Biochemist: The target is a bacterial PemK/MazF family toxin from a type II toxin-antitoxin system: MPIRFAPSPGTMLLCDYAIGGFRPPEMVKRRPAVVISPRLRHRDGLCTVVPLSTTPPAQDVPYVVHVRLAAPLPAPFDALEMWAKCDMVATVGFCRLDLFRTGRDAAGRRKYLQPKLGRADFERIQRGVLTGLGLLHLTFNQTASHSG

The starting design is an 84-residue minibinder: MRKQLEFLAKLAQEAKDQGNDDLSRFIRNQIKNLIDVATGADGDMSDEEMARTIDLIILALLVAKHQDPRNREFFDRFKDFLEQ

The two are predicted to dock like this:
């Protein structure tokens, strides 16, 4: 079931890249993603997300952020090591987004999770997105020119 | 659209006033891109493109605020504006 409310930044959930609009070499599978967008008044039905992959990059690059999760996501996404592909950031509609399911309680009701990345890993992903888009320089103060 | 463009223009001027010329230039370039899309007969400037642009600006400000107290004040003013 698609989500109905914007998750908080740093929340991990499932994003369906497979339906409509995405084609290789873009991300094209249903997979975990990290919400990086804030909750904003007057925005409806949109999140900006970064996909998580279990495939390590061929080379270390600053826009692919290695994270080690404290606990596995539910199967089949239960690897503990993930790589956030920050250059593949995308803004998607809620219709592509689902919460993780864990199982059923004793009453047979479906249980859901909203796991969050730790703050340090999330900050590395934020910097990775700016790096992957060539925008990290926007975080620097340019008026502090000094002879030197 | 007009409301968002006016907001971005204010942010570009505020960034310039605080000496963040690169951020000011980036915002002005996004304004130009949005105007070009709107006038190029692609009448559906996507809500996704606007949201992504705003989210990238917020990300830059979040990363910057730990580096310089002036950046924190700019971020707080931007956040207050978005919450109006």
């Amino acid at each position: 079931m698609p989500i109905r409310f914007a998750p908080s930044p740093g929340t991990m959930l499932l994003c369906d890249y497979a339906i409509g609009g995405f084609r290789p070499p873009e991300m094209v599978k249903r997979r975990p993603a990290v919400v990086i967008s804030p909750r904003l008044r007057h925005r409806d039905g949109l999140c900006t997300v970064v996909p998580l992959s279990t495939t390590p990059p061929a080379q270390d690059v600053p826009y692919v952020v290695h994270v080690r999760l404290a606990a596995p996501l539910p199967a089949p996404f239960d690897a503990l090591e993930m790589w956030a592909k920050c250059d593949m950031v995308a803004t998607v509609g809620f219709c592509r987004l689902d919460l993780f399911r864990t199982g059923r309680d004793a009453a047979g009701r479906r249980k859901y999770l909203q796991p969050k990345l730790g703050r340090a890993d999330f900050e590395r992903i934020q910097r990775g997105v700016l790096t992957g888009l060539g925008l990290l320089h926007l975080t620097f103060n340019q008026t502090a020119s000094h002879s030197g | 659209m007009r409301k968002q463009l006016e907001f971005l223009a204010k942010l570009a001027q505020e960034a310039k006033d605080q000496g963040n010329d690169d951020l000011s230039r980036f915002i002005r370039n996004q304004i130009k891109n949005l105007i070009d899309v709107a006038t190029g007969a692609d009448g559906d400037m996507s809500d996704e493109e606007m949201a992504r642009t705003i989210d990238l600006i917020i990300l830059a400000l979040l990363v910057a605020k730990h580096q310089d107290p002036r950046n924190r004040e700019f971020f707080d003013r931007f956040k207050d504006f978005l919450e109006q």

How does it sit?

Structural biologist: All the structures and binding effects here are computed, not measured. The binder's third helix lies along the toxin. Its Asp55 forms a salt bridge with target Arg43, Ile58 meets target Pro38 and Leu40, and Leu56, Leu59, Ala60 and Val63 cover the patch around target Leu130 and Leu133. From helix 2, Leu23 and Phe26 reach target Leu138.

Biochemist: With that as our baseline, what is expected of Glu48→Leu/Ala60→Met/Phe75→Tyr in the binder?

Structural biologist: Probably much diminished binding. Glu48 originally touches target Leu46 and Thr91, Ala60 touches target Leu130, and Phe75 has no lasting contact. The variant cannot be placed reliably, and no swap can be singled out.

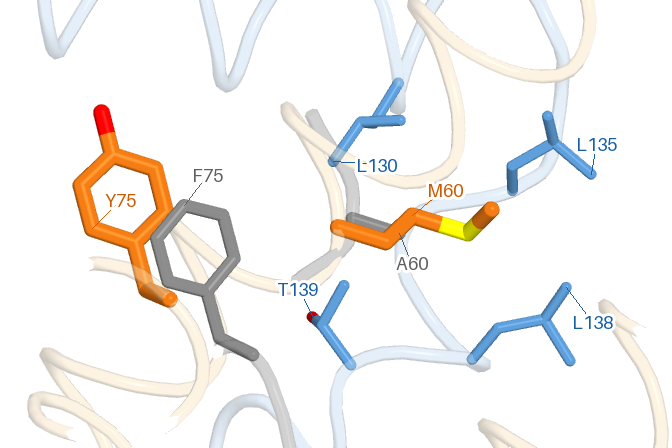
Ala60→Met and Phe75→Tyr with target Leu130, Leu135, Leu138 and Thr139; old side chains are gray, new ones orange and target residues blue. Each close-up shows one of several predicted models, with close polar atoms joined by dashes; the discussion ignores those that don't recur across predictions.

Biochemist: Is Ala51→Glu a help or a hindrance?

Structural biologist: A large predicted hindrance. Ala51 rests against target Leu46, its backbone hydrogen-bonded to target Arg43. Glutamate yields no convincing complex, perhaps because it needs more room.

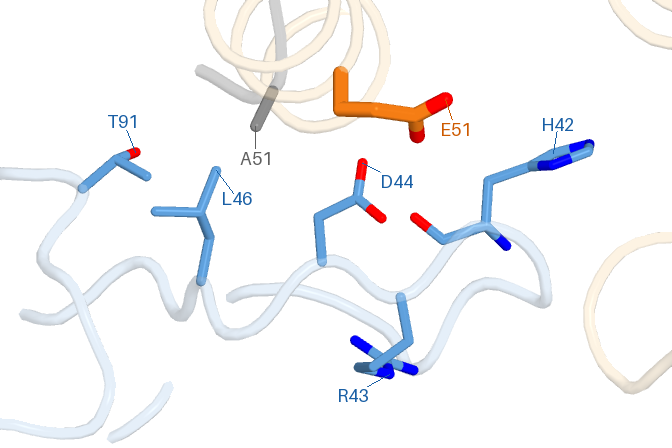
Ala51→Glu with target Arg43, Asp44 and Leu46.

Biochemist: Evaluate Ala60→Asn: better, worse or equivalent?

Structural biologist: A far worse binder in the prediction, with no dependable placement. A polar amide probably suits the greasy target Leu130 less than alanine's methyl does.

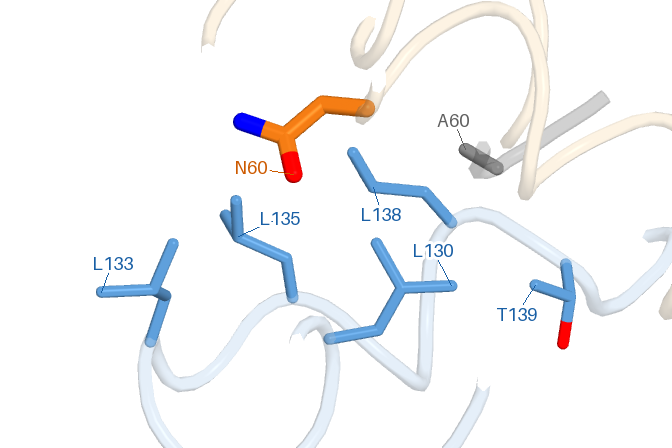
Ala60→Asn, overlaid on the baseline pose, with target Leu130, Leu133 and Leu135.

Biochemist: How do you rate Ala64→Tyr/Asp68→Lys?

Structural biologist: It is expected to hurt badly. Ala64 sits against target Thr139, while Asp68, in a loop, grazes target Asn141. The new arrangement is too uncertain to explain the loss.

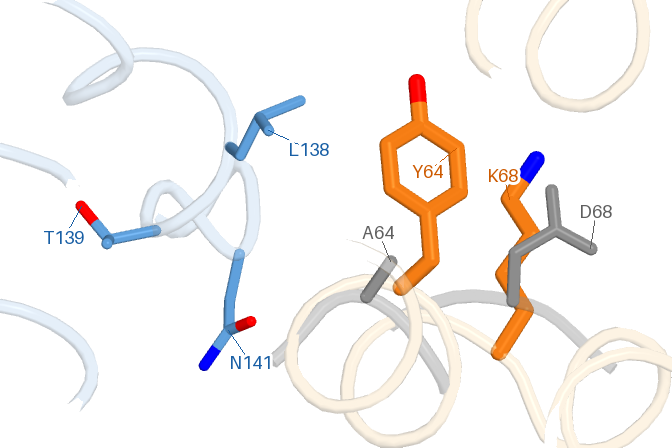
Ala64→Tyr/Asp68→Lys with target Leu138, Thr139 and Asn141.

Biochemist: Does Ile58→Gln/Ala64→Arg improve binding?

Structural biologist: No, predicted binding is far worse, and the docking is unclear. Glutamine may cover target Pro38 and Leu40 poorly, or arginine may crowd target Thr139.

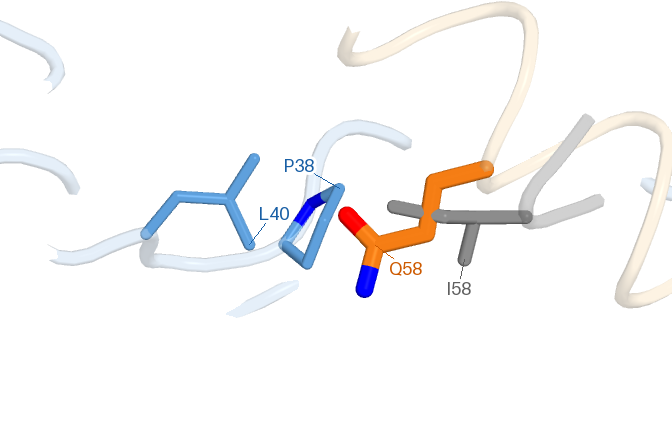
Ile58→Gln, overlaid on the baseline pose, with target Pro38 and Leu40.

Biochemist: What should we expect from His66→Gln?

Structural biologist: Probably improved binding. The histidine, on helix 3, only brushes target Glu123. Glutamine settles against it and hydrogen-bonds to target Gln126, which binder Val63 now touches too. A flexible amide seems to suit this polar edge. This becomes the baseline.

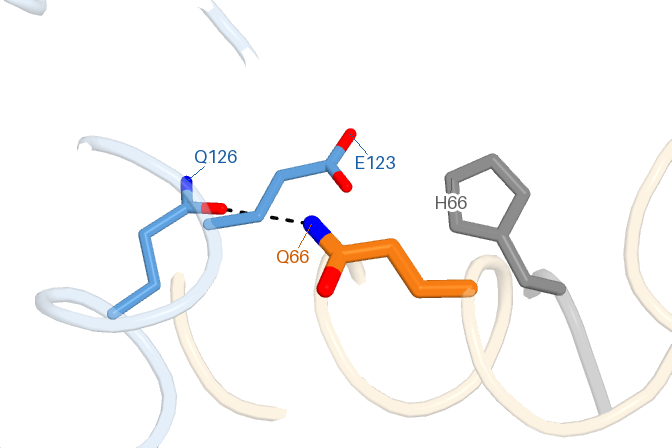
His66→Gln with target Glu123 and Gln126.

Biochemist: Your verdict on Glu48→Leu/Ala64→Tyr?

Structural biologist: A big help, as modelled. Position 48 trades target Leu46 for Thr91. Tyr64 keeps alanine's contact with target Thr139 and adds packing and a hydrogen bond to target Asn141, which loses its bond to binder Asp68. Binder Asn20 gains one to target Gln142. Tyrosine's reach may matter, but neither swap is isolated, and both fared poorly in other company. Both carry forward.

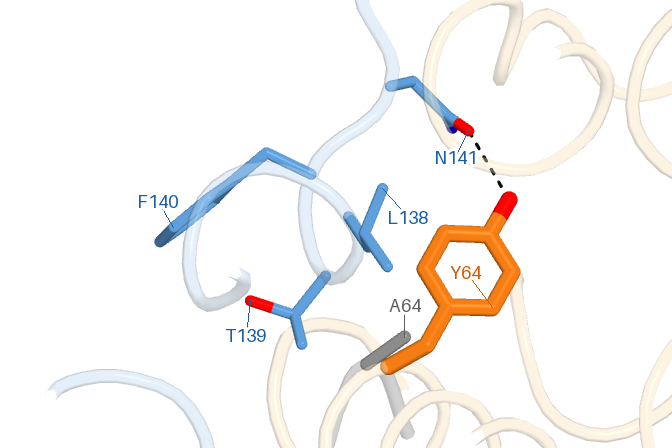
Ala64→Tyr with target Thr139, Phe140 and Asn141.

Biochemist: Is Ala60→Met alone better, worse or equivalent?

Structural biologist: Far worse, by prediction. Alanine now just skims target Leu130 and Thr139; methionine presses on both, plus target Leu135 and Leu138. But binder Phe26 loses target Leu135, and binder Asn20 loses target Gln142. The bulk seems to displace neighbouring contacts.

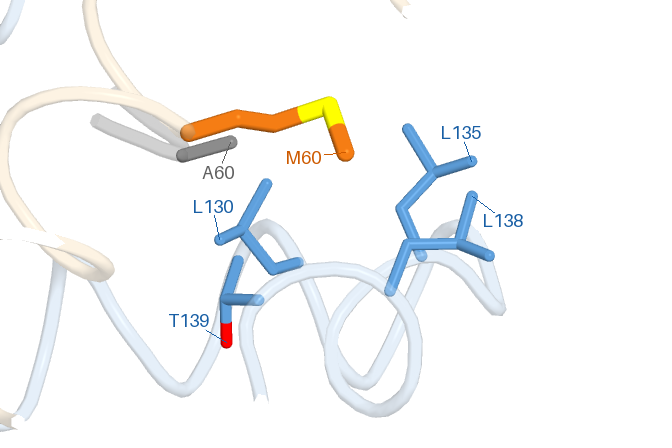
Ala60→Met with target Leu130, Leu135, Leu138 and Thr139.

Biochemist: Does Ile58→Lys help or hurt?

Structural biologist: It should hurt greatly. No trustworthy pose emerges, plausibly because a charged side chain replaces the hydrophobic cover on target Pro38 and Leu40.

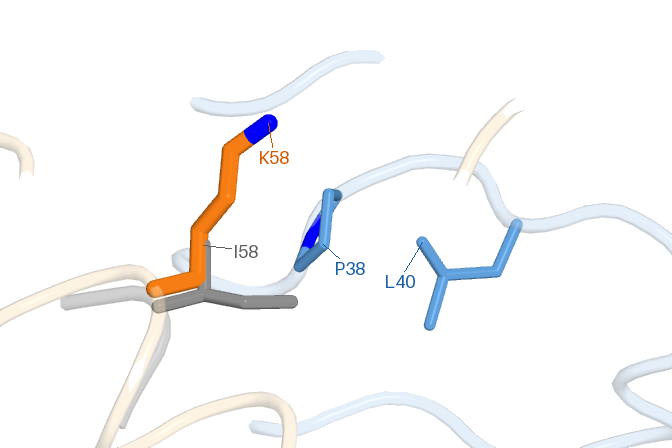
Ile58→Lys with target Pro38 and Leu40.

Biochemist: Does Ala38→Val/Asp68→Lys/Phe75→Tyr improve binding?

Structural biologist: Yes, it is predicted to. These positions, in helix 2, a loop and helix 4, have no consistent target contact before or after. Binder Asp22 gains a hydrogen bond to target His137, while binder Asn20 loses its bond to target Gln142, so the contacts offer little explanation. All three swaps join the baseline.

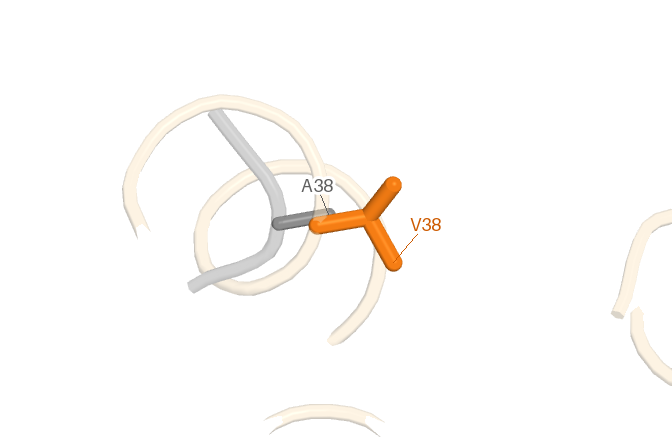
Ala38→Val, with no target residue close enough to draw.

Biochemist: What is the expected outcome of Ala60→Tyr/Leu82→Val?

Structural biologist: Probably much weaker binding. Position 60 moves from target Leu138 to Leu130, and Val82, on helix 4, meets target Leu40 more closely than leucine does. The binder shifts: its Glu83 gains target Leu40 and Arg41, but its Gln18 and Gly19 lose backbone bonds to the target's tail at Gln142, Thr143 and Ser145. Bulk at 60 is again a suspect.

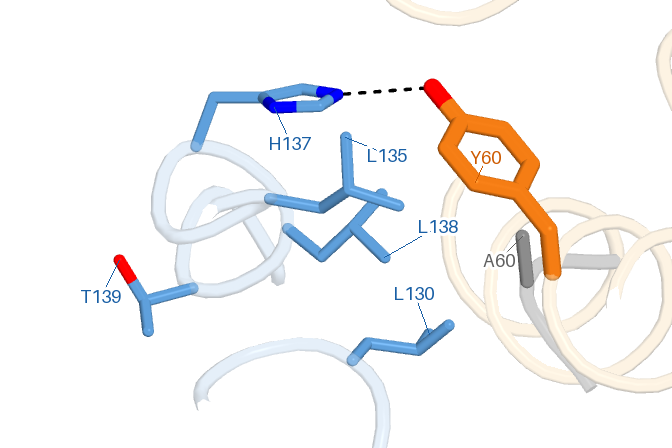
Ala60→Tyr with target Leu130, Leu135 and Leu138.

Biochemist: Leu23→Trp/Arg52→His/Glu83→Tyr: help, hindrance or neither?

Structural biologist: A major computed hindrance. His52 hydrogen-bonds to target Thr91, which arginine only grazes, and position 83 stays peripheral. However, Trp23 loses leucine's contact with target Leu138, and the same tail bonds vanish. Those losses may outweigh the gain.

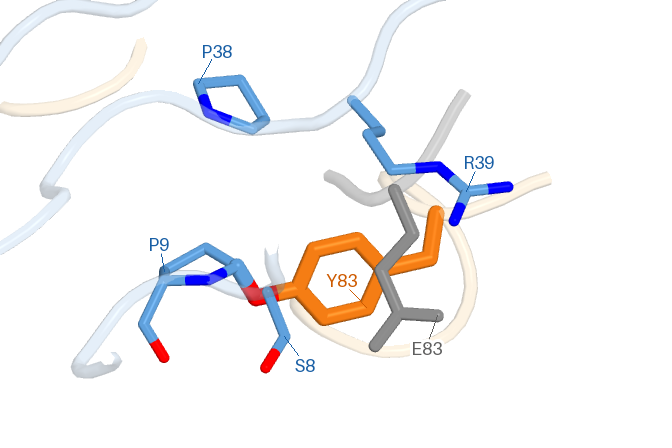
Glu83→Tyr, with the old binder overlaid on the new pose, beside target Pro38 and Arg39.

Biochemist: How does Gln84→Phe compare?

Structural biologist: About equivalent in predicted binding. The terminal residue gives up a backbone bond to target His42 for a glancing touch on target Leu40, and binder Asp22 loses its bond to target His137. Neither bond seems essential. The baseline keeps glutamine.

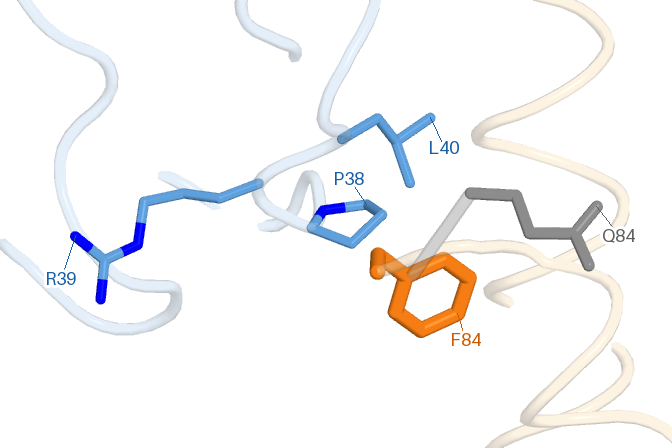
Gln84→Phe, with the old binder overlaid on the new pose, beside target Pro38, Arg39 and Leu40.

Biochemist: How would you rate Asp21→Ser/Leu59→Glu?

Structural biologist: It hurts modelled binding severely, leaving no credible placement. Asp21's backbone bonds to target Gln142, and Leu59 nestles against target Gln126, Val129 and Leu130. Burying a carboxylate there is the likelier problem, though the swaps come together.

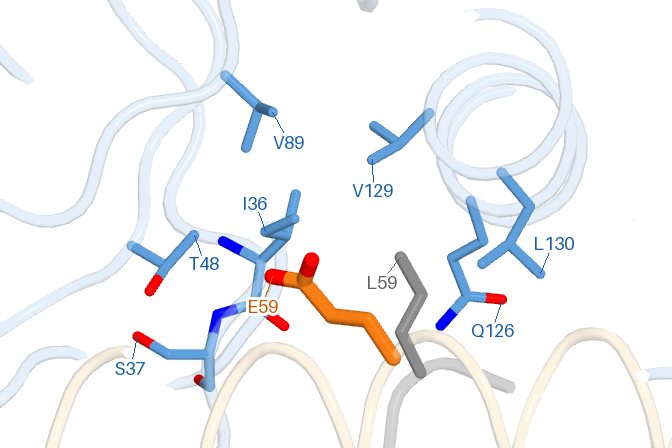
Leu59→Glu, overlaid on the baseline pose, with target Gln126, Val129 and Leu130.

Biochemist: Is Arg52→Gln/Tyr64→Glu an improvement?

Structural biologist: No, expected binding falls sharply. Gln52 sits closer against target Thr91, but Glu64 keeps only target Thr139, losing Phe140 and Asn141. Although binder Lys68 picks up target Asn141, several tail bonds go. Glutamate probably cannot replace the ring's broad surface.

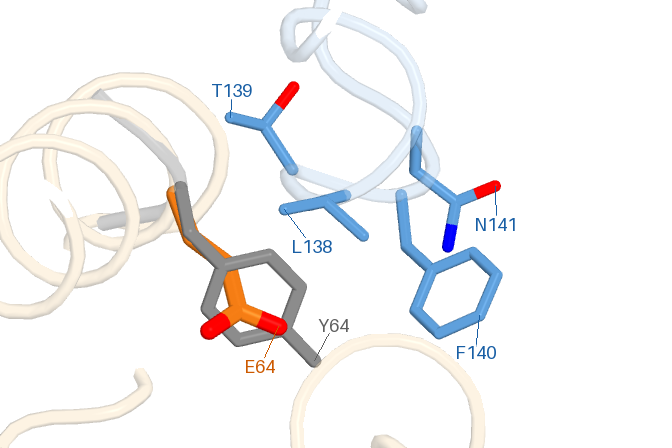
Tyr64→Glu with target Thr139, Phe140 and Asn141.

Biochemist: What is predicted for Asp17→Tyr/Gly19→Pro?

Structural biologist: Probably greatly diminished binding. Asp17, on helix 1, pairs backbone to backbone with target His146, as loop residue Gly19 does with target Gln142 and Thr143. Neither replacement holds a contact. Proline lacks an amide hydrogen and restricts the backbone, which could spoil this pairing.

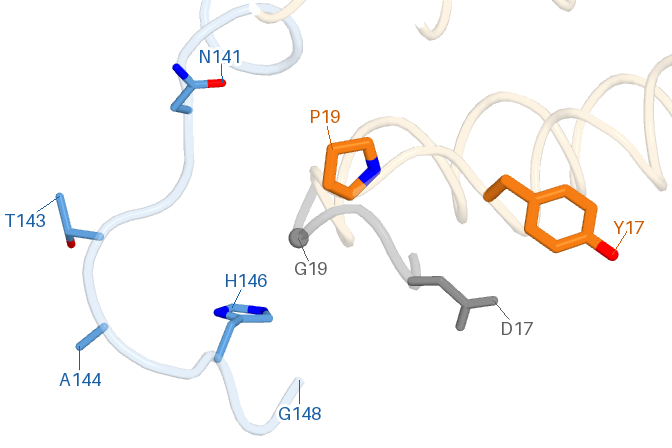
Asp17→Tyr/Gly19→Pro with target Thr143, Ala144 and His146.

Biochemist: And your verdict on Leu56→Val/Glu83→Met?

Structural biologist: A strong hindrance in the prediction, with the docking unresolved. Leu56 leans on target Leu133, whereas Glu83 hardly reaches target Arg41. Valine, shorter and less comfortable in helices, may be responsible.

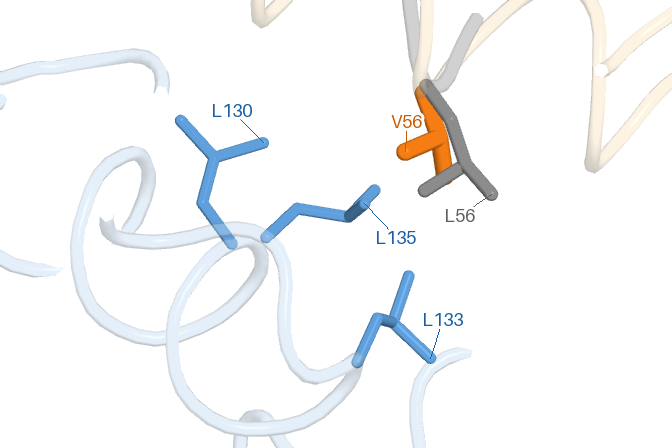
Leu56→Val with target Leu130, Leu133 and Leu135.

Biochemist: Is Asp17→Glu better, worse or equivalent?

Structural biologist: Roughly equivalent, as computed. The backbone bond to target His146 disappears, while binder Asp21 gains a hydrogen bond to target Thr143, perhaps compensating. The baseline keeps aspartate.

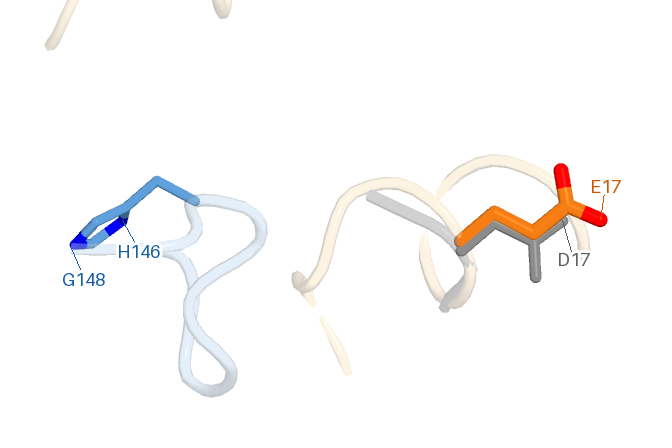
Asp17→Glu with target His146 and Gly148.

Biochemist: Gly19→Ser/Tyr64→Arg: helps, hurts or neutral?

Structural biologist: It is predicted to hurt a great deal. Ser19 loses glycine's tail bonds, and Arg64 exchanges tyrosine's contacts for a bond to the backbone of target Thr139. The binder shifts, and new bonds from its Asp22 to target Asn141 apparently fail to compensate. Either swap could be responsible.

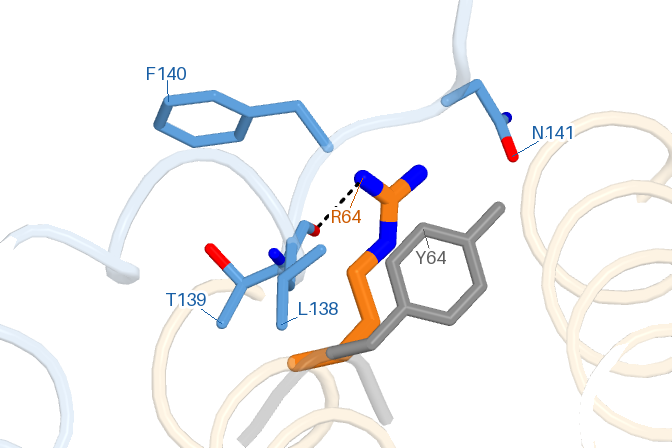
Tyr64→Arg with target Thr139, Phe140 and Asn141.

Biochemist: Which design comes out best?

Structural biologist: The one carrying Ala38→Val/Glu48→Leu/Ala64→Tyr/His66→Gln/Asp68→Lys/Phe75→Tyr, with a confidently modelled interface and far better predicted binding than the start: MRKQLEFLAKLAQEAKDQGNDDLSRFIRNQIKNLIDVVTGADGDMSDLEMARTIDLIILALLVYKQQKPRNREFYDRFKDFLEQ

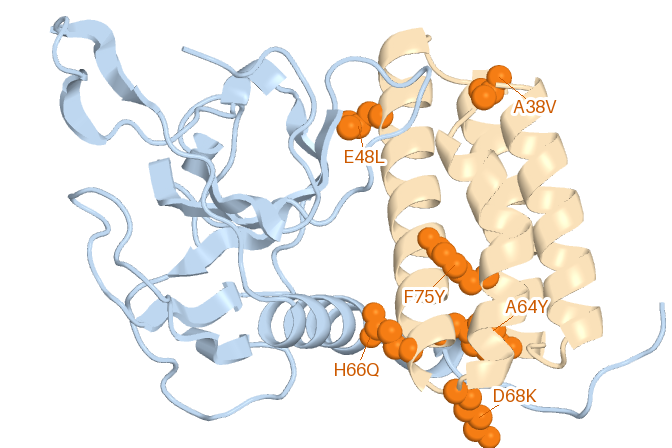
The final complex, with the target pale blue, the binder pale orange and side chains that differ from the start as orange spheres.

Biochemist: So what does this target want from a binder?

Structural biologist: The predictions favor a hydrophobic face on helix 3, built from Leu56, Ile58, Leu59 and Val63, with small alanines at 51 and 60, and Leu23 and Phe26 alongside. Asp55 supplies the salt bridge, though it, Val63 and Phe26 are never varied. At the edges they favor Gln66's amide for target Gln126, and Tyr64's ring against target Thr139 to Asn141, introduced together with Leu48. A glycine at 19 appears to let the binder's backbone pair with the target's tail.

They disfavor charge at binder positions 51, 58 and 59, bulk or polarity at 60, and combinations that shorten Leu56, enlarge Leu23 or replace Gly19 or Tyr64. Context matters too: Tyr64 with Lys68 fares badly in the starting design, yet both belong to the design with the best predicted binding.